The nanobody covered a mostly helical surface of an EthD domain-containing protein from the Terrabacteria group. Small alanines and exposed hydrophobic side chains lay there among arginines and glutamates, with part of a β-sheet alongside.

Target sequence: MTVRFVAVYETPADPAAFDRHYREVHVPLARRLPGLRRYTLGQGAAAVRGEPYHLVAELDWDSMAELRAAFESPEGRATAADAGRLAELAPVRSMVLTLTDPD

Starting nanobody: QVQLQESGGGLVQAGGSLRLSCAASGNTYSILTNGWYRQAPGKERELVASIFFIGFTDYADSVKGRFTISRDNAKNTVYLQMNSLKPEDTAVYYCAADVYNPGSGRTSSLGNFDYWGQGTQVTVSS

This is the structural model for those sequences.
């Protein structure tokens, strides 16, 4: 069952610095995560209701076990540490979801 | 640097409950795993419970179903709720944290924690 890691970034104090770091440092690290099936970025999200967000990152694995293994790997540890640096540049919320179809 | 401070230990009768707290300060964004370890006299330190930064938990078989680890991100505090306590649970309990060290390249197991609290005594009387 597909599992999804989601990071939602609020507006950074310096959007250009955030975007540069994300593109040049974070993306190359995250692309190396083991077992990663999909990595997409929603940037410039227009708010339909509620507050706008600067960037939404979504990363998919085939199972919770594979997601956990990815984050415990050297690549995962490096990516998580850089996520800590990103958190200094912009407020972030993150979560792990198990994807299901509605019935 | 990360600093860890335990609290909540004490004396309790068998069957009772205690909640341990571990307050973290310093560079808490770098913490990947928080753990609770215990060491009884004459025994090796053993992992009791751990919580990974994305919410996964693990427990020693001896405490599964009785102990619960949790994290309050707003307070940078990790808890160990200990229910149905047994005399065998008597030990010094240590809070620990594993952080990423970019220079090491380390792929540590859950037993390779970088920072440790000073410990809090839990004594379970029969």
């Amino acid at each position: 069952m597909t599992v999804r890691f989601v990071a939602v970034y609020e507006t950074p104090a310096d959007p250009a610095a955030f975007d540069r770091h994300y593109r040049e440092v974070h993306v190359p690290l995250a692309r190396r995560l083991p077992g990663l099936r999909r990595y997409t970025l929603g940037q410039g999200a227009a708010a339909v209701r509620g507050e706008p967000y600067h960037l939404v990152a979504e990363l998919d694995w085939d199972s919770m076990a594979e997601l956990r293994a990815a984050f415990e790997s050297p690549e995962g540890r490096a990516t998580a540490a850089d996520a800590g640096r990103l958190a200094e540049l912009a407020p972030v919320r993150s979560m792990v979801l198990t994807l299901t179809d509605p019935d | 640097q990360v600093q860890l401070q335990e609290s909540g230990g004490g004396l309790v009768q068998a069957g009772g409950s205690l909640r341990l707290s571990c307050a973290a300060s310093g560079n808490t964004y770098s913490i990947l795993t928080n753990g609770w370890y215990r060491q009884a006299p004459g025994k090796e330190r053993e992992l009791v419970a751990s919580i990974f930064f994305i919410g996964f938990t693990d427990y020693a078989d001896s405490v599964k179903g009785r102990f619960t680890i949790s994290r309050d991100n707003a307070k940078n505090t990790v808890y160990l709720q200990m229910n149905s306590l047994k005399p065998e649970d008597t030990a010094v309990y240590y809070c620990a944290a594993d952080v990423y060290n970019p220079g090491s390249g380390r792929t540590s197991s859950l037993g390779n924690f970088d920072y440790w609290g000073q410990g809090t005594q839990v004594t379970v009387s029969s």

Every structure and outcome described here was computed, and none was tested experimentally. Residues are numbered sequentially along each chain, without antibody numbering conventions. Each mutant was compared with the parent sequence, meaning the best design up to that point.

## Mutant 1

Asparagine 34 was changed to serine, glycine 103 to serine and leucine 110 to phenylalanine. Only Leu110 had reached the target, grazing its Arg68. Affinity was expected to stay about the same, and the parent was retained. None of the new residues made steady contact, which probably explained the tolerance.

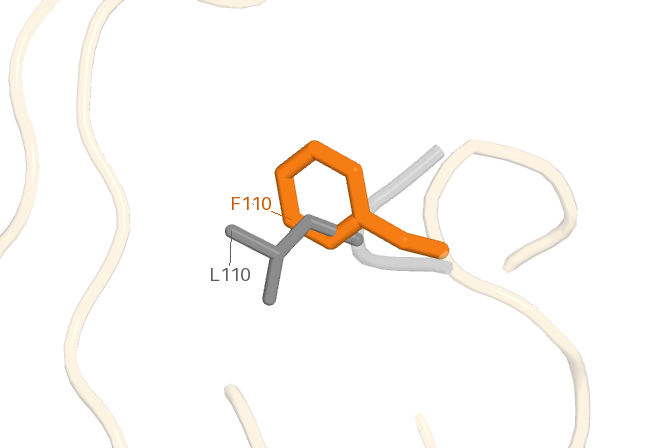
Leucine 110 to phenylalanine, with the old binder superimposed on the new pose and no target residue near enough to draw; close-ups show old side chains gray, new ones orange and target residues blue. Only one of the repeated predictions is pictured each time, with dashes for its possible hydrogen bonds; only those that persist from model to model count as bonds in the text.

## Mutant 2

The substitutions were tyrosine 29 to arginine, tyrosine 100 to asparagine and serine 108 to histidine. On the target, Tyr29 had rested on Gly84 and Ala87, Tyr100 had covered Arg77, Ala78 and Ala81, and Ser108 had hydrogen-bonded to Arg77. The combination was expected to reduce affinity and was discarded. No reliable pose emerged, perhaps because flat rings suited these small target residues better than the polar replacements did.

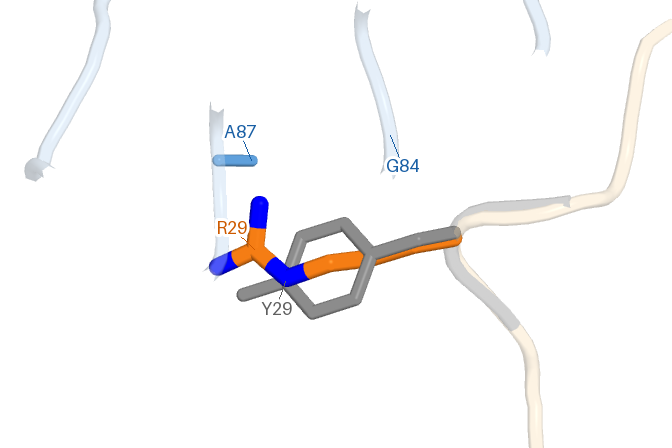
Tyrosine 29 to arginine, superimposed on the parent's pose, near target Gly84 and Ala87.

## Mutant 3

Tyrosine 100 went to valine, threonine 107 to leucine and serine 108 to tryptophan. Tyr100 and Ser108 had both engaged target Arg77, while Thr107 had leaned on target Pro74. Reduced affinity was expected, so the parent stood. The binder could not be placed with confidence. Valine may have lacked the ring's reach, or tryptophan may have crowded the serine's site.

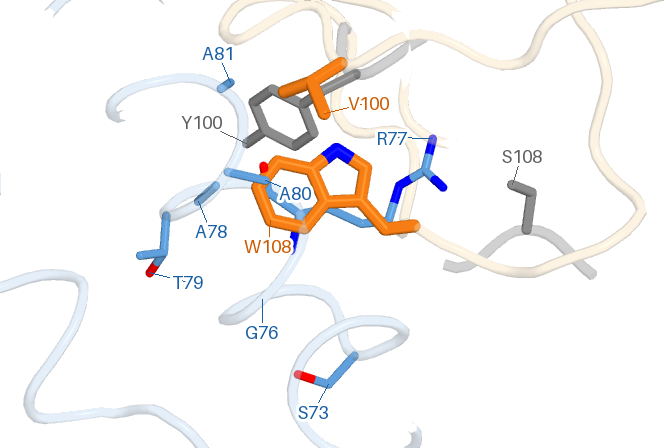
Tyrosine 100 to valine and serine 108 to tryptophan, superimposed on the parent's pose, near target Ser73, Arg77, Ala78 and Ala81.

## Mutant 4

This mutant changed tyrosine 29 to phenylalanine and arginine 106 to lysine. Tyr29 had lain over target Gly84 and Ala87, and Arg106 had brushed target Arg77. The pair was expected to reduce affinity and was dropped. No dependable pose was found, a result the old contacts did not explain for such conservative substitutions.

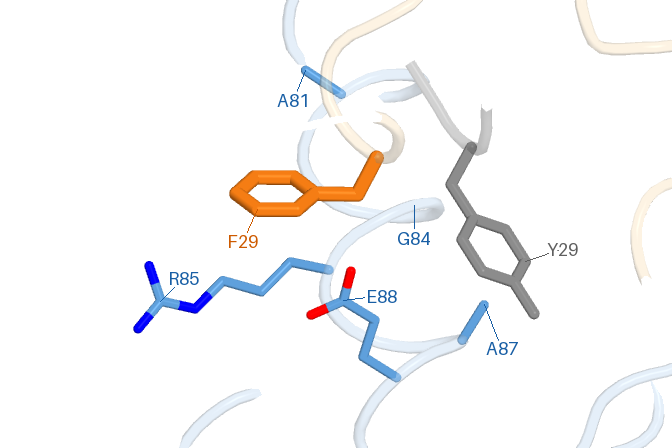
Tyrosine 29 to phenylalanine beside target Gly84, Ala87 and Glu88.

## Mutant 5

Glycine 105, which had no steady contact, was changed to threonine, and arginine 106, at the fringe of target Arg77, to lysine. Together they were expected to enhance affinity greatly, and this became the parent sequence.

Thr105 only grazed target Pro74. Lys106 lay against target Arg77 and hydrogen-bonded to it through its own backbone, despite their like charges. Binder Ser108 gained packing and a backbone hydrogen bond with target Glu72, and binder Leu32 reached target Ala80. Since lysine had also been present in mutant 4, it was no guarantee of improvement. Replacing the flexible glycine may have helped organize the CDR3 loop.

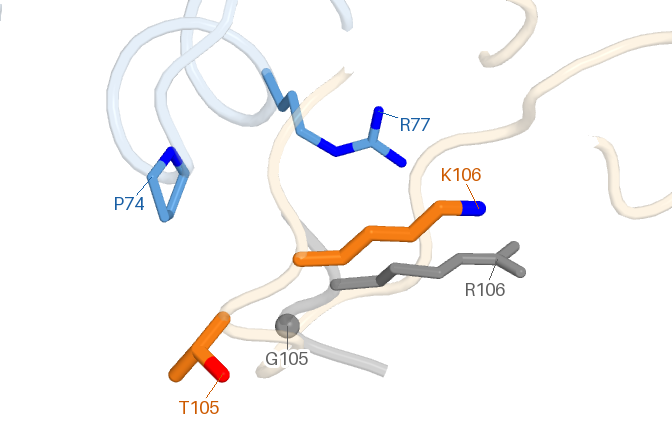
Arginine 106 to lysine and glycine 105 to threonine beside target Pro74 and Arg77.

## Mutant 6

Lysine 106 was changed to serine, threonine 107 to proline and serine 109 to threonine. Lys106 had engaged target Arg77, Thr107 had met target Pro74, and Ser109 had no steady partner. A large reduction in affinity was expected, and the mutant was set aside. Ser106 and Pro107 merely skimmed Arg77, while backbone hydrogen bonds from binder Val99 to Arg77 and binder Ser108 to target Glu72 disappeared. This suggested a distorted loop, possibly due to proline.

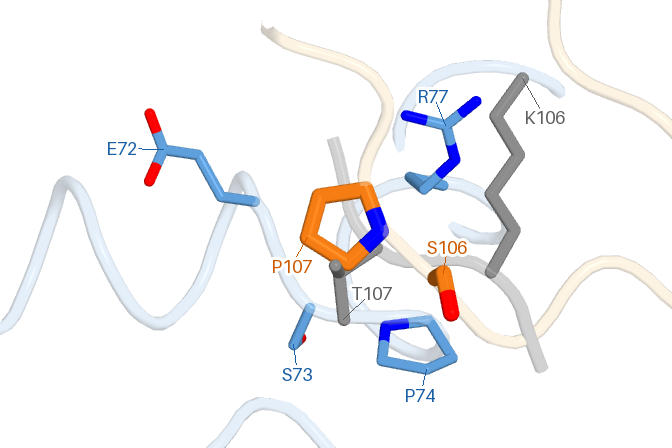
Lysine 106 to serine and threonine 107 to proline near target Glu72, Pro74 and Arg77.

## Mutant 7

The substitutions were phenylalanine 56 to tryptophan, aspartate 58 to serine and aspartate 98 to threonine. Phe56 had nestled against target Met64, Leu67 and Arg68. Asp58 and Asp98 had formed salt bridges with target Arg68 and Arg77, respectively. These changes were expected to reduce affinity sharply and were not kept. The salt bridges vanished and the binder adopted another pose, with Trp56 against target Phe5, Ala80 and Ala83. The acids had probably helped fix its orientation.

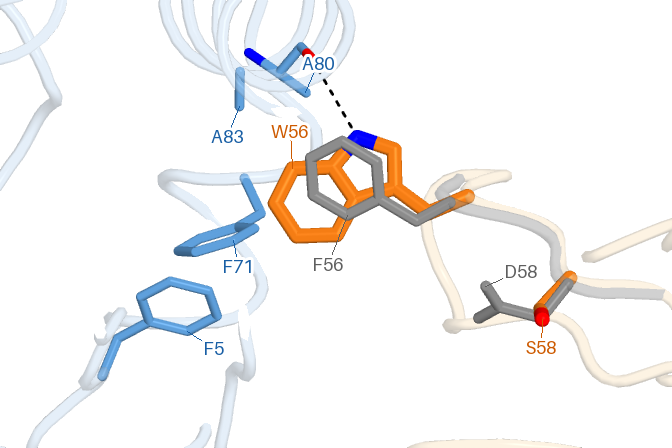
Phenylalanine 56 to tryptophan and aspartate 58 to serine, with the old binder superimposed on the new pose, near target Phe5, Phe71, Ala80 and Ala83.

## Mutant 8

Leucine 32 went to glycine and phenylalanine 53 to tryptophan. Leu32 had touched target Arg77 and Ala80, and Phe53 had touched target Phe71 and Ala80. The parent was retained, as the pair was expected to reduce affinity greatly. Trp53 additionally reached target Phe5, but Gly32 made no steady contact, and binder Thr107 left target Pro74. The larger ring may have displaced its neighbours, or failed to compensate for the missing leucine.

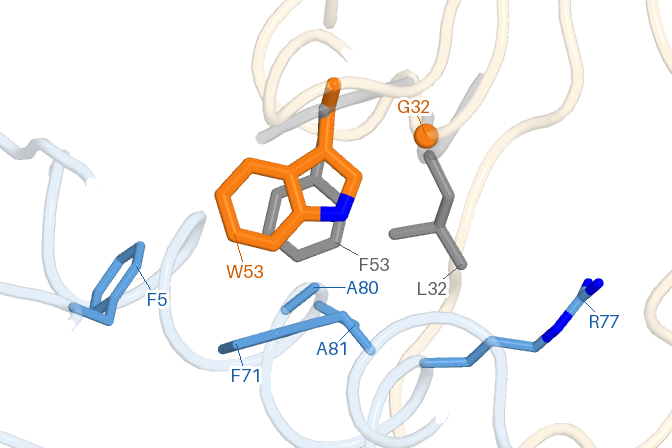
Phenylalanine 53 to tryptophan and leucine 32 to glycine near target Phe5, Phe71, Arg77 and Ala80.

## Mutant 9

Phenylalanine 52 was changed to leucine, tyrosine 100 to glutamine and serine 108 to asparagine. On the target, Phe52 had packed against Phe71 and Glu72, Tyr100 had spanned Arg77, Ala78 and Ala81, and Ser108 had linked Glu72 and Arg77. Greatly reduced affinity was expected, and the mutant was rejected. It had no credible pose, plausibly because so much aromatic surface was removed.

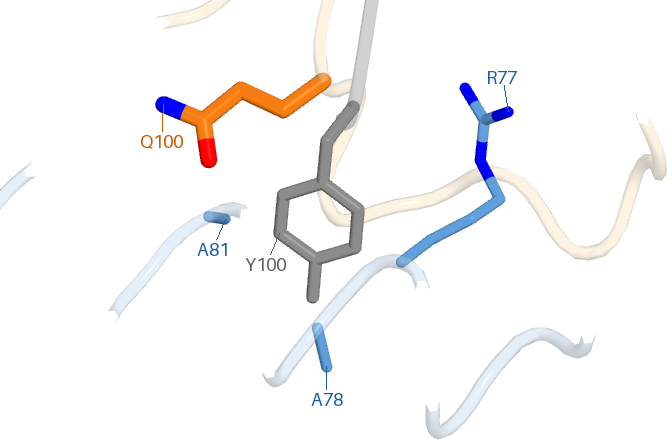
Tyrosine 100 to glutamine beside target Arg77, Ala78 and Ala81.

## Mutant 10

This mutant changed phenylalanine 53 to histidine, asparagine 101 to threonine and serine 104 to aspartate. Phe53 had contacted target Phe71 and Ala80, Asn101 had no steady partner, and Ser104 had grazed target Pro74. The set was expected to enhance affinity and became the parent sequence.

His53 preserved the ring's contacts, Thr101 stayed clear, and Asp104 formed a salt bridge with target Arg77. Binder Thr107 also met target Glu72, although some contacts lapsed, including binder Val99's hydrogen bond. Added negative charge beside Arg77 was a plausible cause of the gain, but was not tested alone.

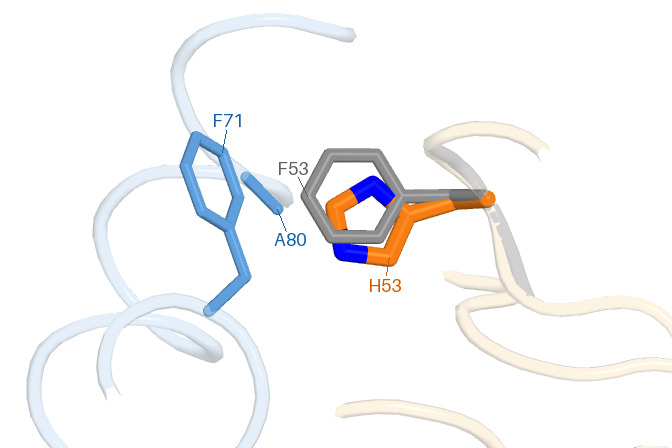
Phenylalanine 53 to histidine beside target Phe71 and Ala80.

## Mutant 11

Aspartate 104 was changed to glycine and lysine 106 to asparagine. Both had engaged target Arg77, the former by a salt bridge and the latter by packing. The substitutions were expected to reduce affinity severely and were abandoned. No reliable pose remained, perhaps because the loop both lost its hold on Arg77 and became more flexible.

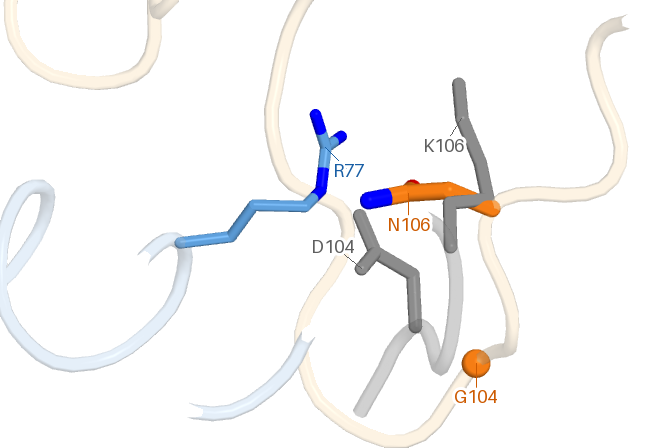
Lysine 106 to asparagine and aspartate 104 to glycine, superimposed on the parent's pose, near target Arg77.

## Mutant 12

Histidine 53, which lay against target Phe71 and Ala80, went to aspartate. Serine 108, hydrogen-bonded to target Glu72 and Arg77, went to proline. A steep reduction in affinity was expected, so the parent stood. Asp53 only brushed Ala80, and Pro108 touched target Glu72, Ser73 and Arg77 without hydrogen bonding. Proline lacks both a hydroxyl and a backbone NH, and aspartate was probably ill suited to a nonpolar patch.

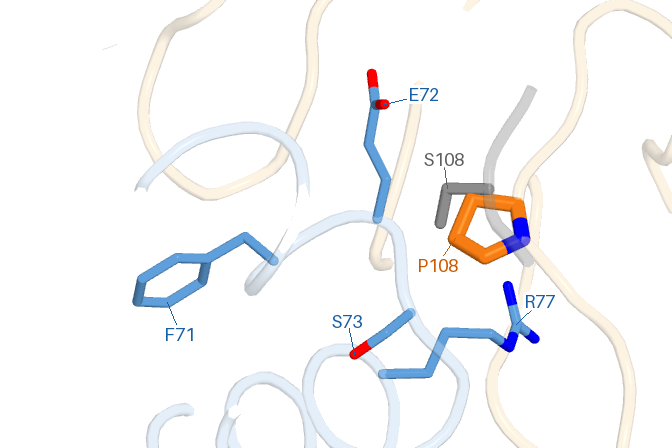
Serine 108 to proline beside target Phe71, Glu72, Ser73 and Arg77.

## Mutant 13

The substitutions were tyrosine 29 to phenylalanine, serine 30 to leucine and histidine 53 to valine. In the current parent, Tyr29 had packed against and hydrogen-bonded to target Glu88, Ser30 had no steady contact, and His53 had touched target Phe71 and Ala80. Enhanced affinity was expected, and all three were carried forward.

Phe29 rested on target Gly84 and Glu88, Leu30 grazed target Ala81, and Val53 retained only Ala80. Nonpolar groups may have suited this alanine-rich helix, although the contacts did not clearly explain the gain. Phe29 had also appeared in mutant 4, so its value could not be judged apart from its context.

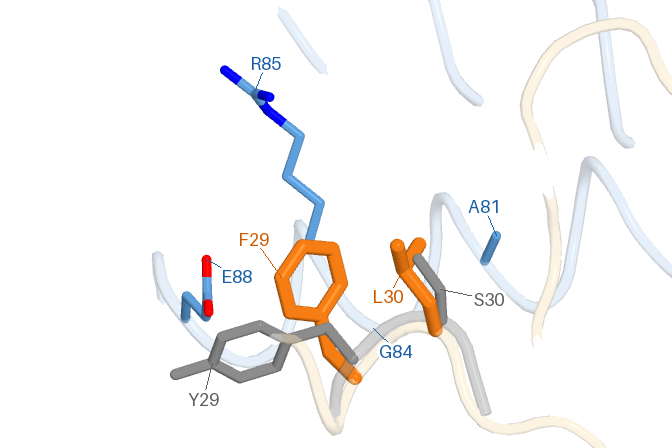
Tyrosine 29 to phenylalanine and serine 30 to leucine near target Ala81, Gly84, Arg85 and Glu88.

## Mutant 14

Phenylalanine 29 was changed to leucine, leucine 32 to phenylalanine and phenylalanine 52 to leucine. Their target partners had been Gly84 and Glu88 for Phe29, Arg77 for Leu32, and Phe71 and Glu72 for Phe52. The exchange was expected to reduce affinity greatly and was discarded. Phe32 spread onto Phe71 and Ala80, but Leu29 lost steady contact and Leu52 lost Phe71. Shape and reach apparently mattered beyond hydrophobicity alone.

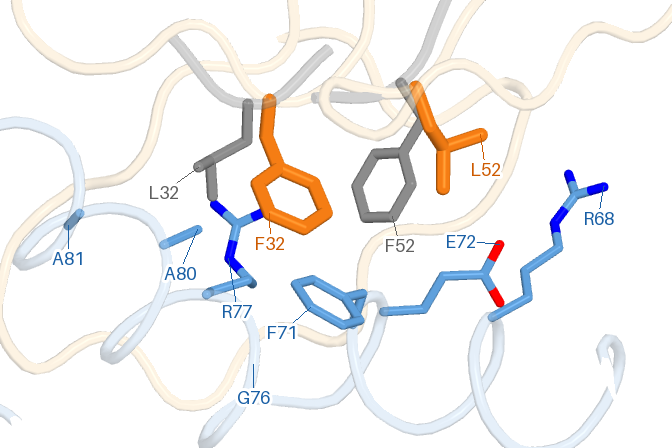
Leucine 32 to phenylalanine and phenylalanine 52 to leucine near target Phe71, Glu72, Arg77 and Ala80.

## Mutant 15

Phenylalanine 29, lying on target Gly84 and Glu88, was returned to tyrosine, and lysine 106, lying on target Arg77, to arginine. Affinity was expected to be essentially unchanged, and the parent was kept. Tyr29 made the same contacts as phenylalanine, and Arg106 hydrogen-bonded to Arg77 through its backbone. Unless their effects cancelled, the earlier gains probably owed more to the substitutions that had accompanied Phe29 and Lys106.

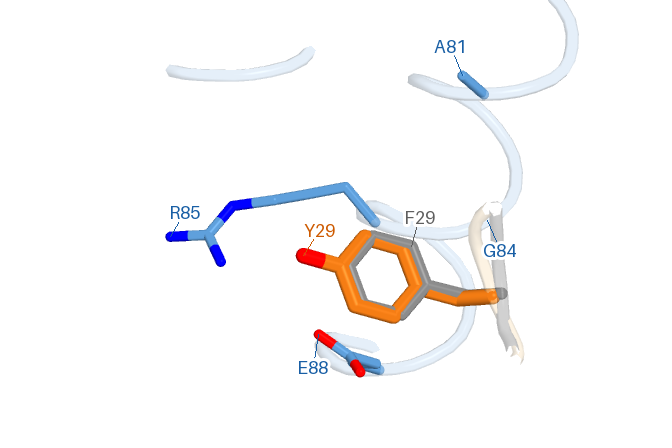
Phenylalanine 29 to tyrosine beside target Ala81, Gly84, Arg85 and Glu88.

## Mutant 16

Isoleucine 54, which touched target Phe71, went to aspartate, and aspartate 98, paired with target Arg77, went to histidine. This was expected to reduce affinity substantially and was not adopted. The pose changed, leaving His98 without steady contact and Asp54 hydrogen-bonded to target Ser94 beside Phe5 and Phe71. Both the missing salt bridge and a charge among aromatic rings were plausible penalties.

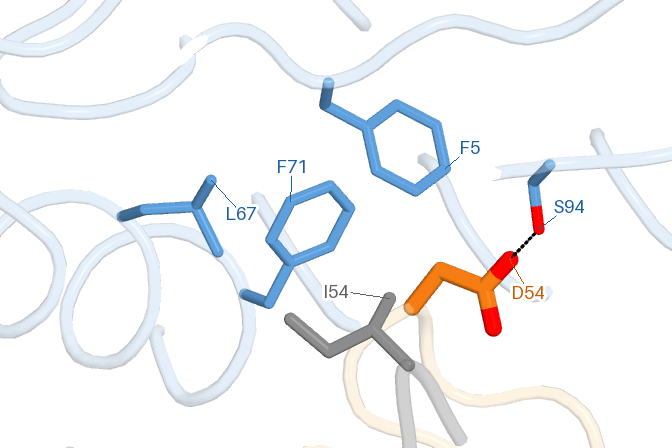
Isoleucine 54 to aspartate near target Phe5, Leu67, Phe71 and Ser94.

## Mutant 17

Aspartate 98 was changed to arginine and tyrosine 100 to glutamate. Asp98 had formed a salt bridge with target Arg77, and Tyr100 had covered that residue, Ala78 and Ala81. Greatly reduced affinity was expected, and the parent remained. No trustworthy pose was obtained. Arg98 probably repelled Arg77, while glutamate offered the alanines little nonpolar surface.

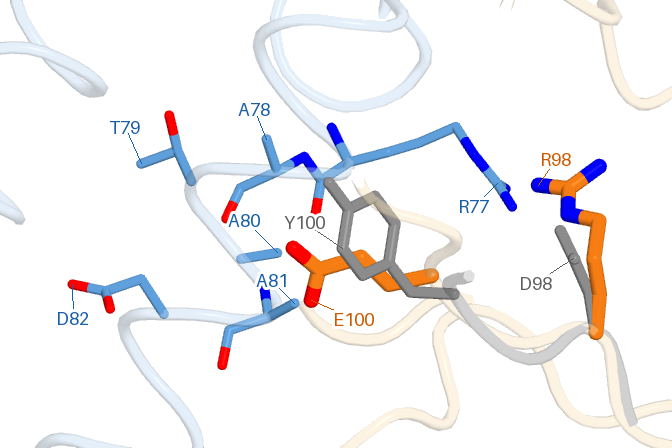
Tyrosine 100 to glutamate and aspartate 98 to arginine, superimposed on the parent's pose, near target Arg77, Ala78, Ala81 and Asp82.

## The resulting design

Mutant 13 was the best design overall. It had a confidently modelled interface and was expected to enhance affinity greatly over the starting nanobody. Its new residues were Phe29, Leu30, Val53, Thr101, Asp104, Thr105 and Lys106.

Final nanobody: QVQLQESGGGLVQAGGSLRLSCAASGNTFLILTNGWYRQAPGKERELVASIFVIGFTDYADSVKGRFTISRDNAKNTVYLQMNSLKPEDTAVYYCAADVYTPGDTKTSSLGNFDYWGQGTQVTVSS

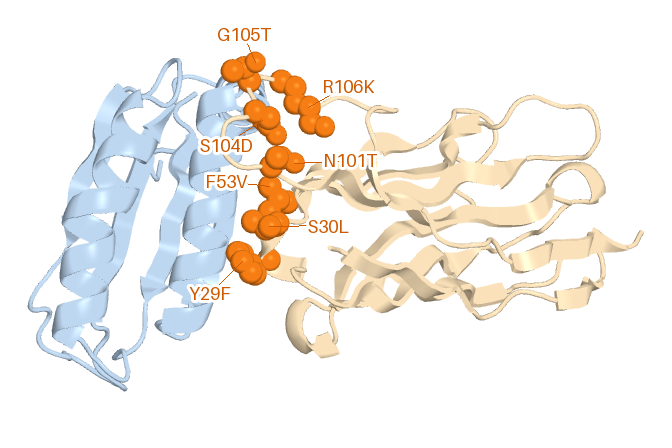
The final complex, with the target pale blue, the binder pale orange and side chains that differ from the start as orange spheres.

Because substitutions always came in groups, preferences at individual positions remained inferences. The predictions favored surrounding target Arg77 with binder acids at 98 and 104, tyrosine at 100, leucine at 32 and lysine or arginine at 106. They also favored a small hydrogen-bonding serine at 108, linking target Arg77 and Glu72, and threonine at 105.

In CDR2, the favored binder residues were Phe52 and Ile54 against target Phe71, Phe56 against target Met64 and Leu67, and Asp58 opposite target Arg68. Position 53 accepted phenylalanine, histidine or valine over target Ala80, while position 29 suited either phenylalanine or tyrosine over target Gly84.

The predictions argued against removing the binder's interface acids, replacing Tyr100 or Ser108, trading the rings at 29 and 52 for leucine, introducing aspartate at 53 or 54, and placing proline at 107 or 108.